What a Binder Needs Along the Helices of a Histidine Kinase

A single phenylalanine stands out on this stretch of protein. Most of the surface around it is aliphatic, built from leucines, isoleucines and valines, with a few charged and polar residues along the edges. That phenylalanine offers a flat, greasy aromatic ring near one end of a long helical site, and whatever a binder places there has to suit it. The target is a histidine kinase from Mucilaginibacter, possibly just one domain of it, and histidine kinases are signaling proteins that pass on a phosphate group.

Target sequence: MTIDGAIRKKRYYDQLVFKARSEELAFIHSHEVRRHLSNIMGIIGLIKDADDRQTEFESSVSYLIASADNLNNAIVHISEKLDI

The binder is a small protein of 78 residues with three helices. The first two do most of the work at the interface, and the third touches the target only lightly.

Starting binder sequence: SEDYRERFRAIKSLISTSRRQQRRIRAKSGSSEDDDEDDDEIDRLFDRAESMLDEILELIEEGPDDRDIFAEFVAAAA

The two are predicted to dock like this:
Amino acid sequence: MTIDGAIRKKRYYDQLVFKARSEELAFIHSHEVRRHLSNIMGIIGLIKDADDRQTEFESSVSYLIASADNLNNAIVHISEKLDI
Amino acid sequence: SEDYRERFRAIKSLISTSRRQQRRIRAKSGSSEDDDEDDDEIDRLFDRAESMLDEILELIEEGPDDRDIFAEFVAAAA
């Protein structure tokens, strides 16, 4: 095996390890994002379809803000682990 | 009186920020668009959530005109 061949093989292996780690983190992250988005959309749907939208919004607004903040925090958390 | 428009705009801002960051994560992880059904589904979920938020904001902005309980509460805040 030549030195060029060894360098090329190491670069390929390093790319595979980085890709595998990044895909695992993205997979876990995508499940969290879908969960939070579904919860947020469910709350918005309840408000939109309510007979008394004002009352429903007032009872749900803190939960909706917390759910959006949880989504943002989950994304920031994974961005820090990927150093971006 | 409370400004419900500003509260929904804050929520929309968090969603939009989250969407931009999600796209940065996806770009840096090197995901393949040909095989990545999860990325496509997440994009659809963000599209739907932003659309639902836009609909609510339109209802709030139209609410003072004439109808339903929402308009009545907004008018009473004046």

Structures and binding effects alike are computed, the effects from a model's interface score, and nothing here has been measured in a laboratory. Each variant is compared with the parent, meaning the best design so far.

The phenylalanine is the target's Phe57. In the starting design the binder's Tyr4 and Phe8, both on helix 1, rest against it. Further along that helix, Ile11, Leu14 and Ser18 follow a greasy strip that includes the target's Leu64, Ile65, Ala68 and Leu71. Helix 2 covers the other side, with Leu45, Phe46, Met52 and Leu53 against the target's Leu37, Met41 and Ile44.

The first variant is R48E, a reversal of charge in the middle of helix 2. It ranks level with the parent, which therefore stays unchanged. Arg48 lies against the target's Met41, and Glu48 does the same, while a contact between the binder's Ile15 and the target's Ile40 drops out. Methionine carries no charge, which may be why the sign of the charge facing it matters little.

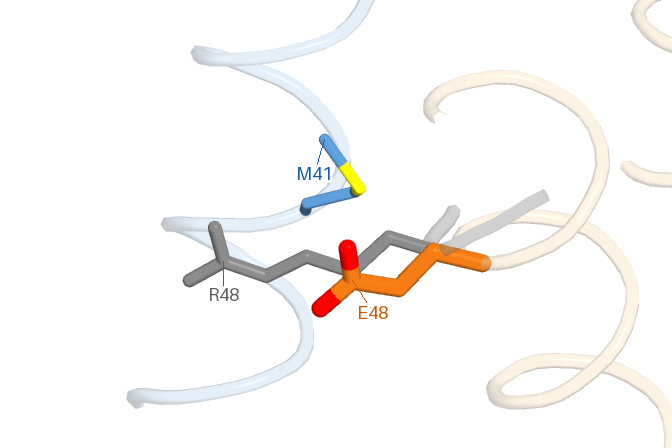
R48E beside the target's Met41, with the old side chain in gray, the new one in orange and the target residue in blue. In every panel, a dashed line is a polar contact in that particular model; only those that persist from model to model count as bonds in the text.

Next is L45F, also on helix 2. This variant is predicted to bind worse, and Leu45 stays. The leucine nestles among the target's Arg34, Leu37 and Met41. The model finds no settled position for the phenylalanine, perhaps because the larger, rigid ring is harder to accommodate there.

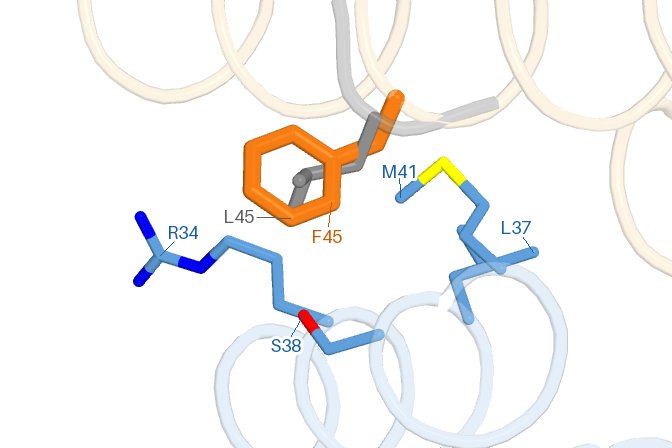
L45F near the target's Arg34, Leu37, Ser38 and Met41.

The variant L53Y + F73Y changes one residue on helix 2 and one on helix 3. It ranks lower than the parent and is not kept. Leu53 touches the target's Ile44, whereas Phe73 has no lasting contact with the target. Neither tyrosine is placed with confidence. Tyrosine is bulkier than leucine and brings a polar hydroxyl toward an aliphatic neighbor, a plausible drawback at position 53, but the pair was tested together and the blame cannot be divided.

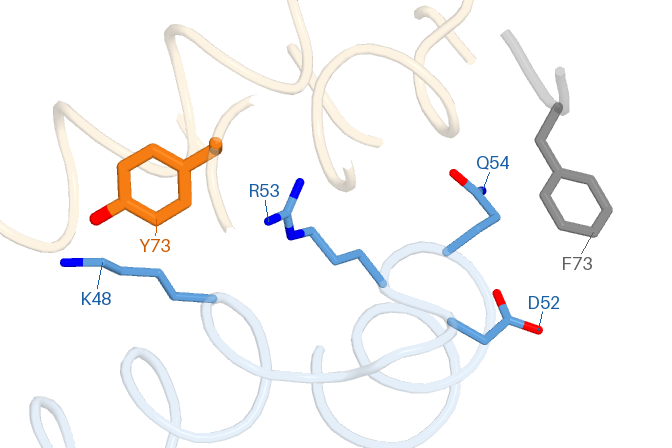
F73Y, with the variant laid onto the earlier design's pose, near the target's Lys48, Asp52, Arg53 and Gln54.

S18N + R48Y pairs a helix 1 substitution with one on helix 2. The score calls it inferior, so both original residues remain. Ser18 sits against the target's Leu71 and Arg48 against Met41, and the model is unsure where either new side chain goes. Asparagine is larger and more polar than serine, which may suit Leu71 poorly, though the separate effects of the two substitutions are unknown.

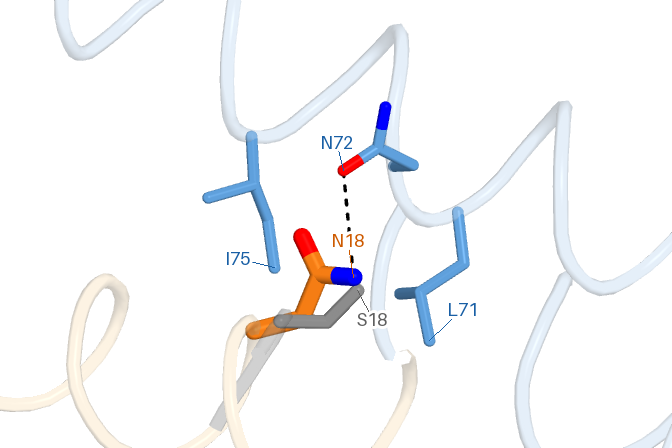
S18N near the target's Leu71, Asn72 and Ile75.

Y4M returns to the start of helix 1 and to the target's Phe57. It is computed to be favorable, and Met4 is carried forward in the new parent. Tyr4 hydrogen-bonds to the target's Gln54 and Glu58 and also rests on Phe57. Met4 gives up both hydrogen bonds but keeps the contact with Phe57. Elsewhere, the binder's Ser1 now hydrogen-bonds to Gln54, Phe8 reaches Leu64, and Ile56 reaches Ile44. A flexible, nonpolar methionine probably suits the greasy ring well enough to make up for the lost polar contacts.

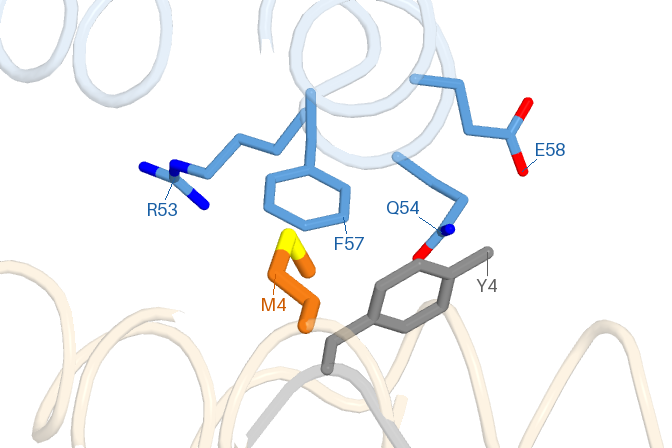
Y4M near the target's Arg53, Gln54, Phe57 and Glu58.

M4I tests another nonpolar side chain at the same place. It is predicted to bind worse, and Met4 stays. Ile4 still touches Phe57 and adds a contact with Gln54, so the position itself is not left empty. What disappears is nearby: Ser1's hydrogen bond to Gln54, Arg7's contact with Ile65 and Ile56's contact with Ile44. Isoleucine is shorter and branched next to the backbone, and may simply adapt less easily than methionine.

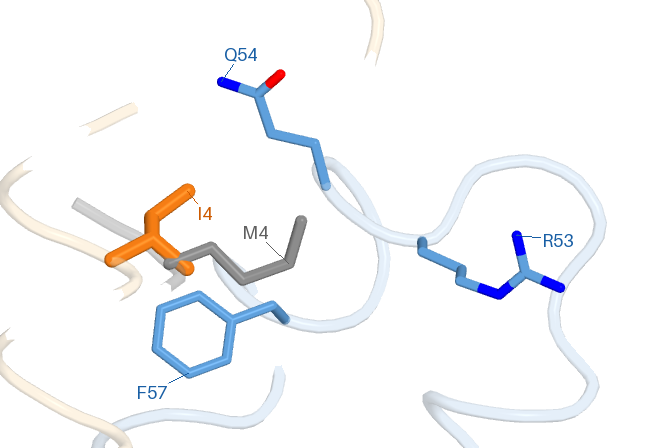
M4I near the target's Arg53, Gln54 and Phe57.

M4F + L59F places a phenylalanine on each of the first two helices. This variant ranks far lower, and neither substitution is retained. Phe4 covers the target's Phe57 and Val61, which looks like a gain on its own. Leu59, however, touches Lys48 and Arg53 in the parent, and Phe59 holds no steady contact with the target. Ser1's hydrogen bond to Gln54 is lost, along with Arg7's contact with Phe57 and Phe8's with Ile47. There are gains too, including a salt bridge from the binder's Asp38 to Arg34. The contacts do not show which phenylalanine does the harm.

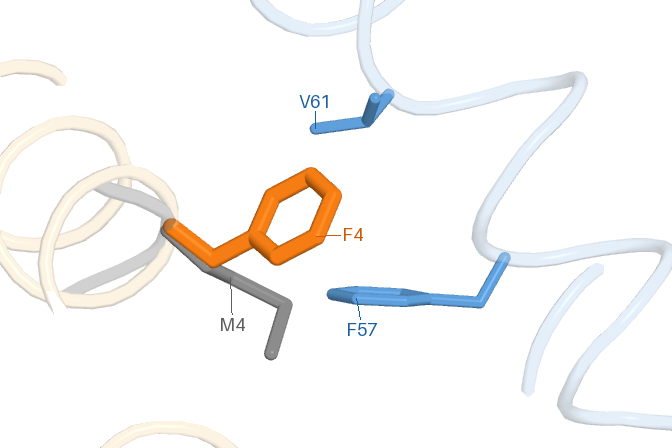
M4F, with the old binder laid onto the new pose, near the target's Phe57 and Val61.

L53S swaps a greasy side chain on helix 2 for a small polar one. The score hardly distinguishes it from the parent, and Leu53 is kept. Leu53 rests on the target's Ile44, while Ser53 only grazes it, and Ser1's hydrogen bond to Gln54 goes as well. Losing that much greasy contact at no predicted cost suggests that this position contributes little.

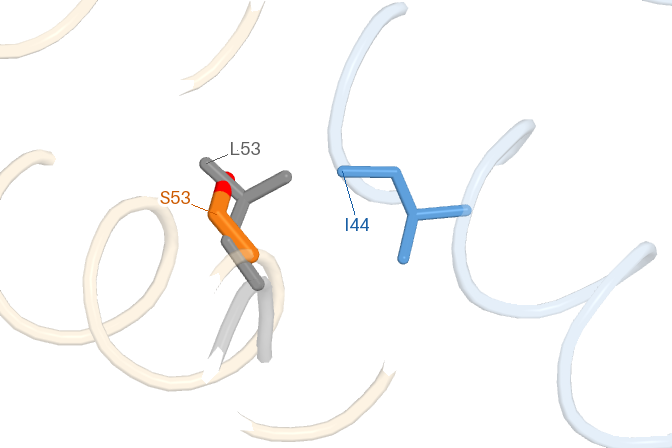
L53S beside the target's Ile44.

F8M + S18A changes two helix 1 residues that face the target. It is computed to be unfavorable, so Phe8 and Ser18 remain. Phe8 touches the target's Ile47, Phe57 and Leu64, and Met8 keeps the last two but loses Ile47. Ala18 holds on to Leu71 just as Ser18 does. Ser1's hydrogen bond to Gln54 and Leu59's contact with Lys48 also vanish. The lost aromatic ring may matter here, but the pair does not isolate it.

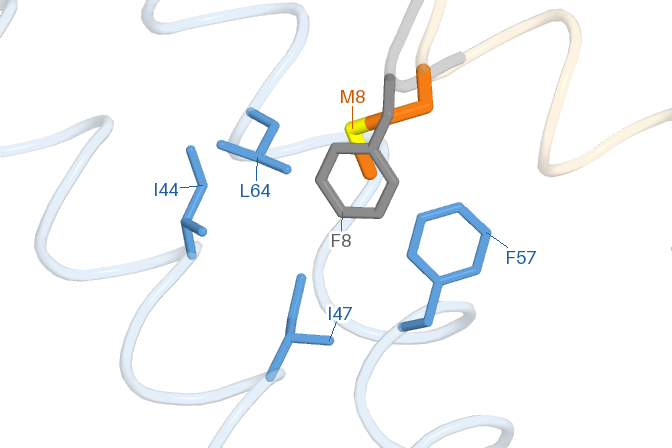
F8M near the target's Ile44, Ile47, Phe57 and Leu64.

F8Y + A49M keeps an aromatic ring at position 8 and enlarges a small residue on helix 2. By the score it is inferior to the parent, which does not change. Tyr8 has no steady contact with the target, though it differs from phenylalanine only by a hydroxyl group. Met49 does the opposite, reaching Leu37 and Ile40 as well as the Met41 that Ala49 already touches. The added polarity at position 8 may count against the variant in such greasy surroundings, and the extra contacts at position 49 do not rescue it.

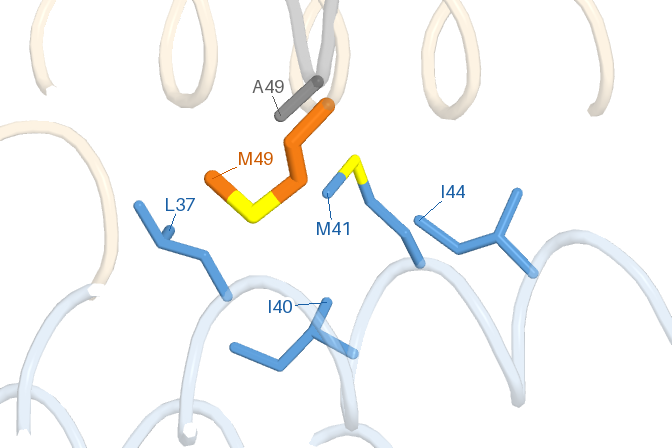
A49M near the target's Leu37, Ile40, Met41 and Ile44.

Q21K + E41R brings a positive charge to each of the first two helices. The pair ranks higher than the parent, and both substitutions are carried forward. Gln21 touches the target's Ile75 and hydrogen-bonds to Ser79, while Lys21 hydrogen-bonds to Asn72 instead. Glu41 barely meets the target's Arg34. Arg41 lies against it, even though the two charges are alike and should repel. The binder's Ile25 also picks up Ile75 and Ser79. The contacts do not clearly explain the improvement, and its source could be either substitution or both.

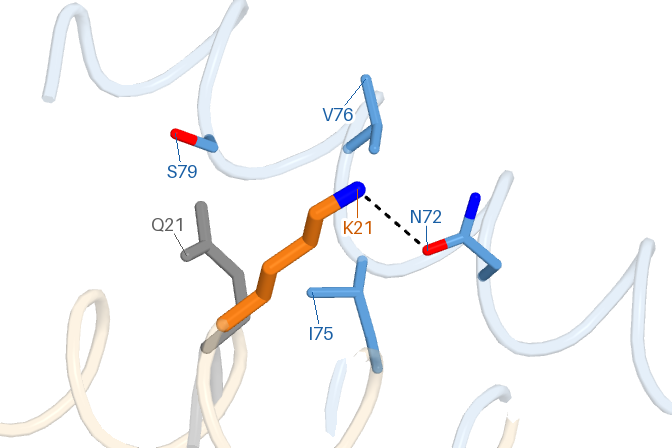
Q21K near the target's Asn72, Ile75, Val76 and Ser79.

I25V + S29L alters the far end of helix 1. It is predicted to bind better, and Val25 and Leu29 join the parent. Val25 exchanges the contact with Ile75 for one with Ile78 and keeps Ser79. Ser29 has no steady partner, whereas Leu29 settles against the target's Leu25, Ala26 and Leu82, and the binder's Lys28 gains Leu82 too. New greasy contact from Leu29 is a likely contributor, although the two substitutions were not separated.

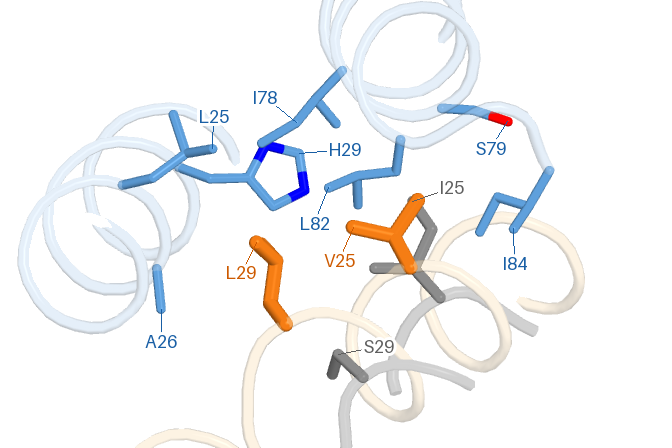
I25V and S29L near the target's Leu25, Ala26, His29, Ile78, Ser79, Leu82 and Ile84.

Q22W + I60K combines a large aromatic residue on helix 1 with a charged one on helix 2. Its rank falls far below the parent's, and neither is kept. Gln22 hydrogen-bonds to the target's His29. Trp22 lies on Val33 and Ile75 instead, and that hydrogen bond is gone. Position 60 has no steady contact before or after. On helix 2, Arg48 loses Met41, and Ile56 loses Ile44 and Ile47. Tryptophan's bulk may disturb the fit between the helices and the target, but the role of Lys60 remains open.

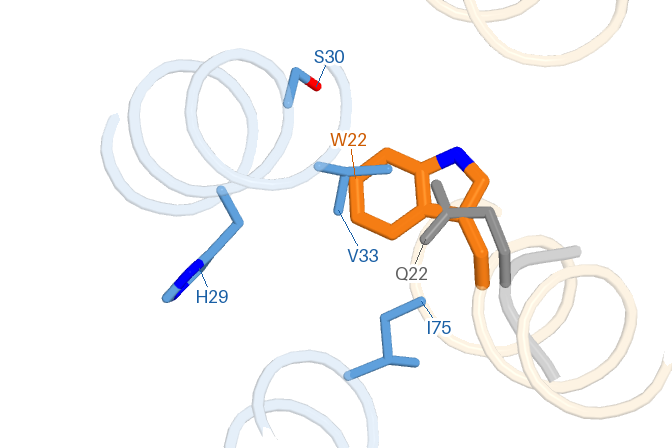
Q22W near the target's His29, Ser30, Val33 and Ile75.

D3Y + K28R touches both ends of helix 1. The computed result is a tie, so the parent keeps Asp3 and Lys28. Asp3 just brushes the target's Phe57, and Tyr3 makes fuller contact with it. Arg28 retains Lys28's contacts with Leu82 and Ile84 and adds a hydrogen bond to the backbone of Leu82. Lysine and arginine are both long and positively charged, which may be why the exchange changes little. The added contacts bring no predicted benefit.

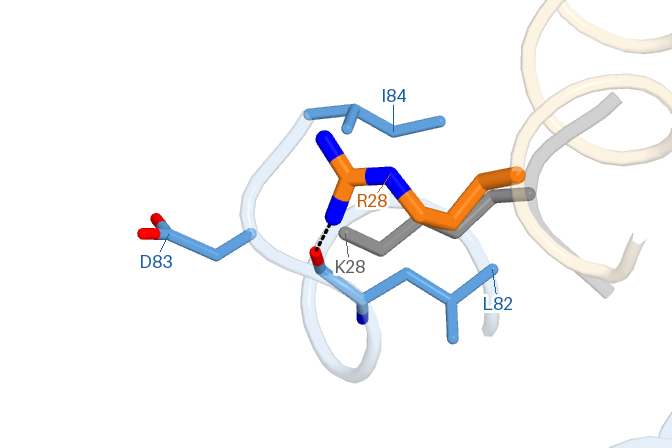
K28R near the target's Leu82, Asp83 and Ile84.

Q22V + A49W puts a greasy residue at position 22 and a very large one at position 49. The score places it far below the parent, which stays as it is. Val22 touches Ile75 but cannot replace the side-chain hydrogen bond to His29. Trp49 spreads over the target's Ser30, Val33, Leu37 and Ile78, where Ala49 touches only Met41. The whole binder shifts, and Phe8 loses Ile47 and Leu64. The likeliest reason is size, since tryptophan needs far more room than alanine.

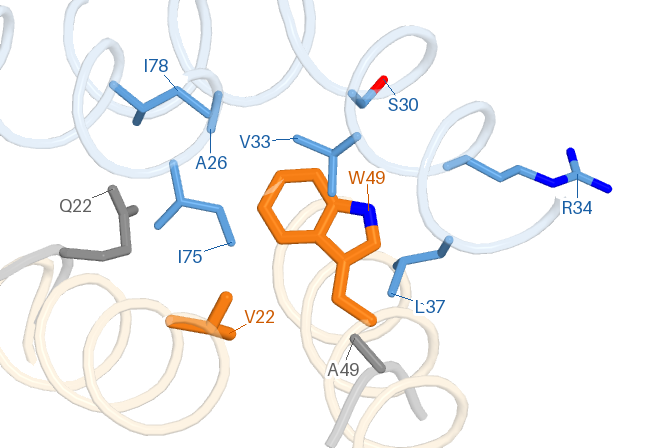
Q22V and A49W, with the old binder laid onto the new pose, near the target's Ala26, Ser30, Val33, Arg34, Leu37, Ile75 and Ile78.

G63L falls in the loop between helices 2 and 3, away from the target. Even so, it is predicted to bind far worse, and Gly63 remains. Neither residue has a steady contact with the target, yet the binder takes up a different pose. Phe8 loses Ile47 and Leu64, Arg7 loses Phe57, and the binder's Asp36 comes close to the target's Glu23, which has the same charge. Glycine allows backbone shapes that leucine does not, so the loop may depend on it.

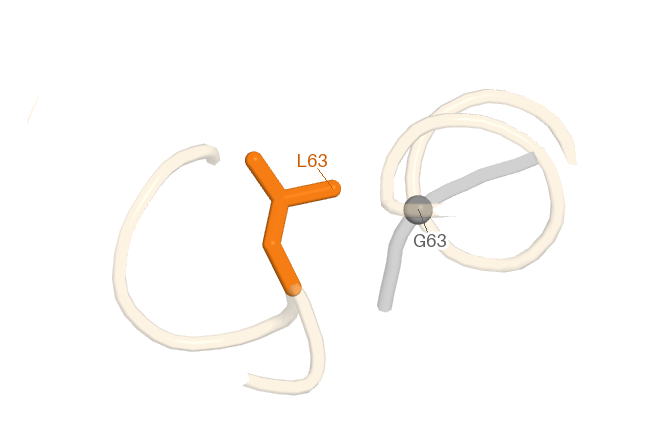
G63L, with the old binder laid onto the new pose and no target residue close enough to be drawn.

F8H + I56Y replaces greasy residues on helices 1 and 2 with more polar ones. It is computed to be strongly unfavorable, and both original residues stay. His8 has no steady contact with the target, so Phe8's hold on Ile47, Phe57 and Leu64 is gone. Tyr56 keeps Ile47 and Lys48 and gains Phe57, but gives up Ile44. The polar ring of histidine is probably a poor match for this greasy patch, though Tyr56 may share the blame.

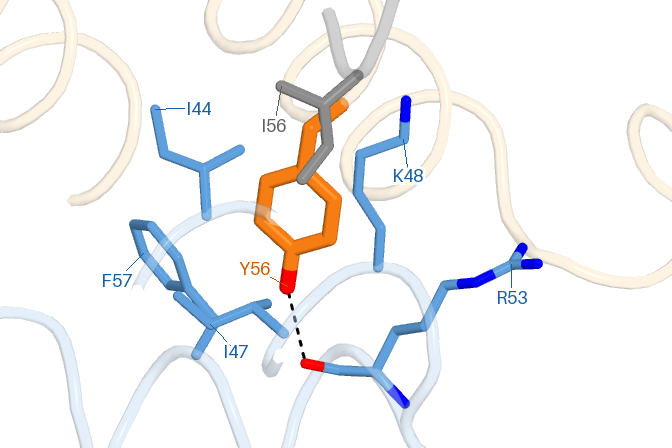
I56Y near the target's Ile44, Ile47, Lys48, Arg53 and Phe57.

L45R + L53Q makes two helix 2 positions polar. This variant ranks below the parent and is not adopted. Arg45 still touches Arg34, Leu37 and Met41 and gains a hydrogen bond to Ser38, but it sets a positive charge close to Arg34's own. Gln53 keeps the contact with Ile44. Repulsion between the two arginines is a reasonable suspect, with the caveat that position 53 changed at the same time.

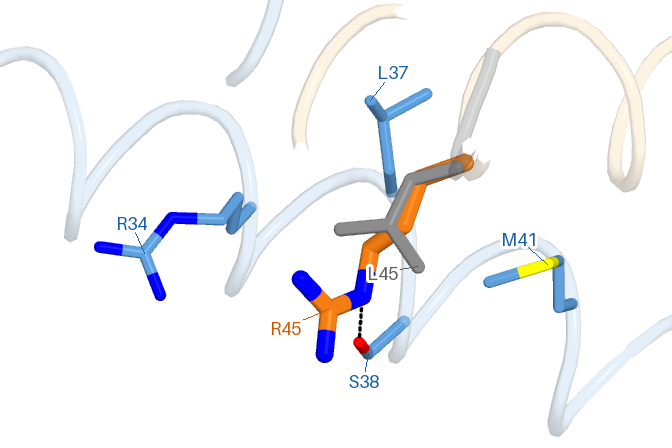
L45R near the target's Arg34, Leu37, Ser38 and Met41.

The best design overall is the parent carrying Y4M, Q21K, E41R, I25V and S29L. It is predicted to bind far better than the starting design.

Final binder sequence: SEDMRERFRAIKSLISTSRRKQRRVRAKLGSSEDDDEDDDRIDRLFDRAESMLDEILELIEEGPDDRDIFAEFVAAAA

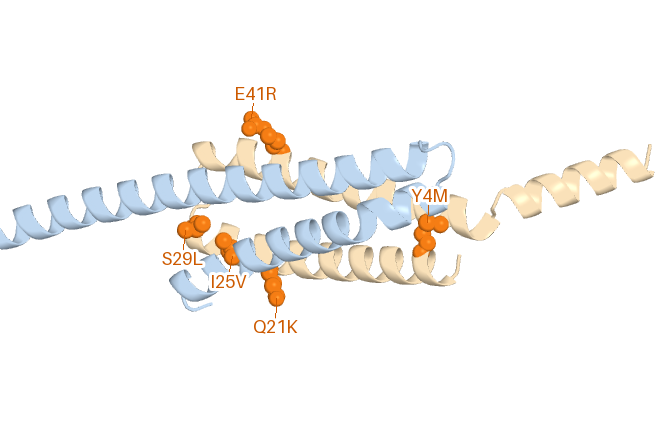
The whole final complex, with the target in pale blue, the binder in pale orange and the side chains that differ from the start as orange spheres.

What does this target want from a binder? The predictions favor a greasy helix 1 that fits the surface closely. At position 4, facing Phe57, methionine is preferred over tyrosine and isoleucine, each compared directly, and phenylalanine did poorly alongside a second change. At position 8, phenylalanine looks best: methionine, tyrosine and histidine all appear in losing variants, though always with a partner. Toward the far end, valine at 25 and leucine at 29 are favored as a pair, near the target's Leu82. Lysine at 21 and arginine at 41 are likewise favored together, for reasons the contacts leave unclear.

Position 22 seems to call for a polar side chain that can hydrogen-bond to His29, since both variants without glutamine there fare far worse, again in company. On helix 2, leucine suits position 45 better than phenylalanine, and arginine also loses there in a pair. Alanine at 49 is the safer choice, as methionine and tryptophan both sit in losing pairs despite touching more of the target. Positions 48 and 53 are more forgiving, tolerating glutamate and serine respectively, but tyrosine at either appears only in losing pairs.

The predictions also advise against replacing the loop glycine at 63 with leucine, even though it never touches the target. More contacts do not guarantee a better computed result, and a residue far from the interface can still decide how the binder sits on it.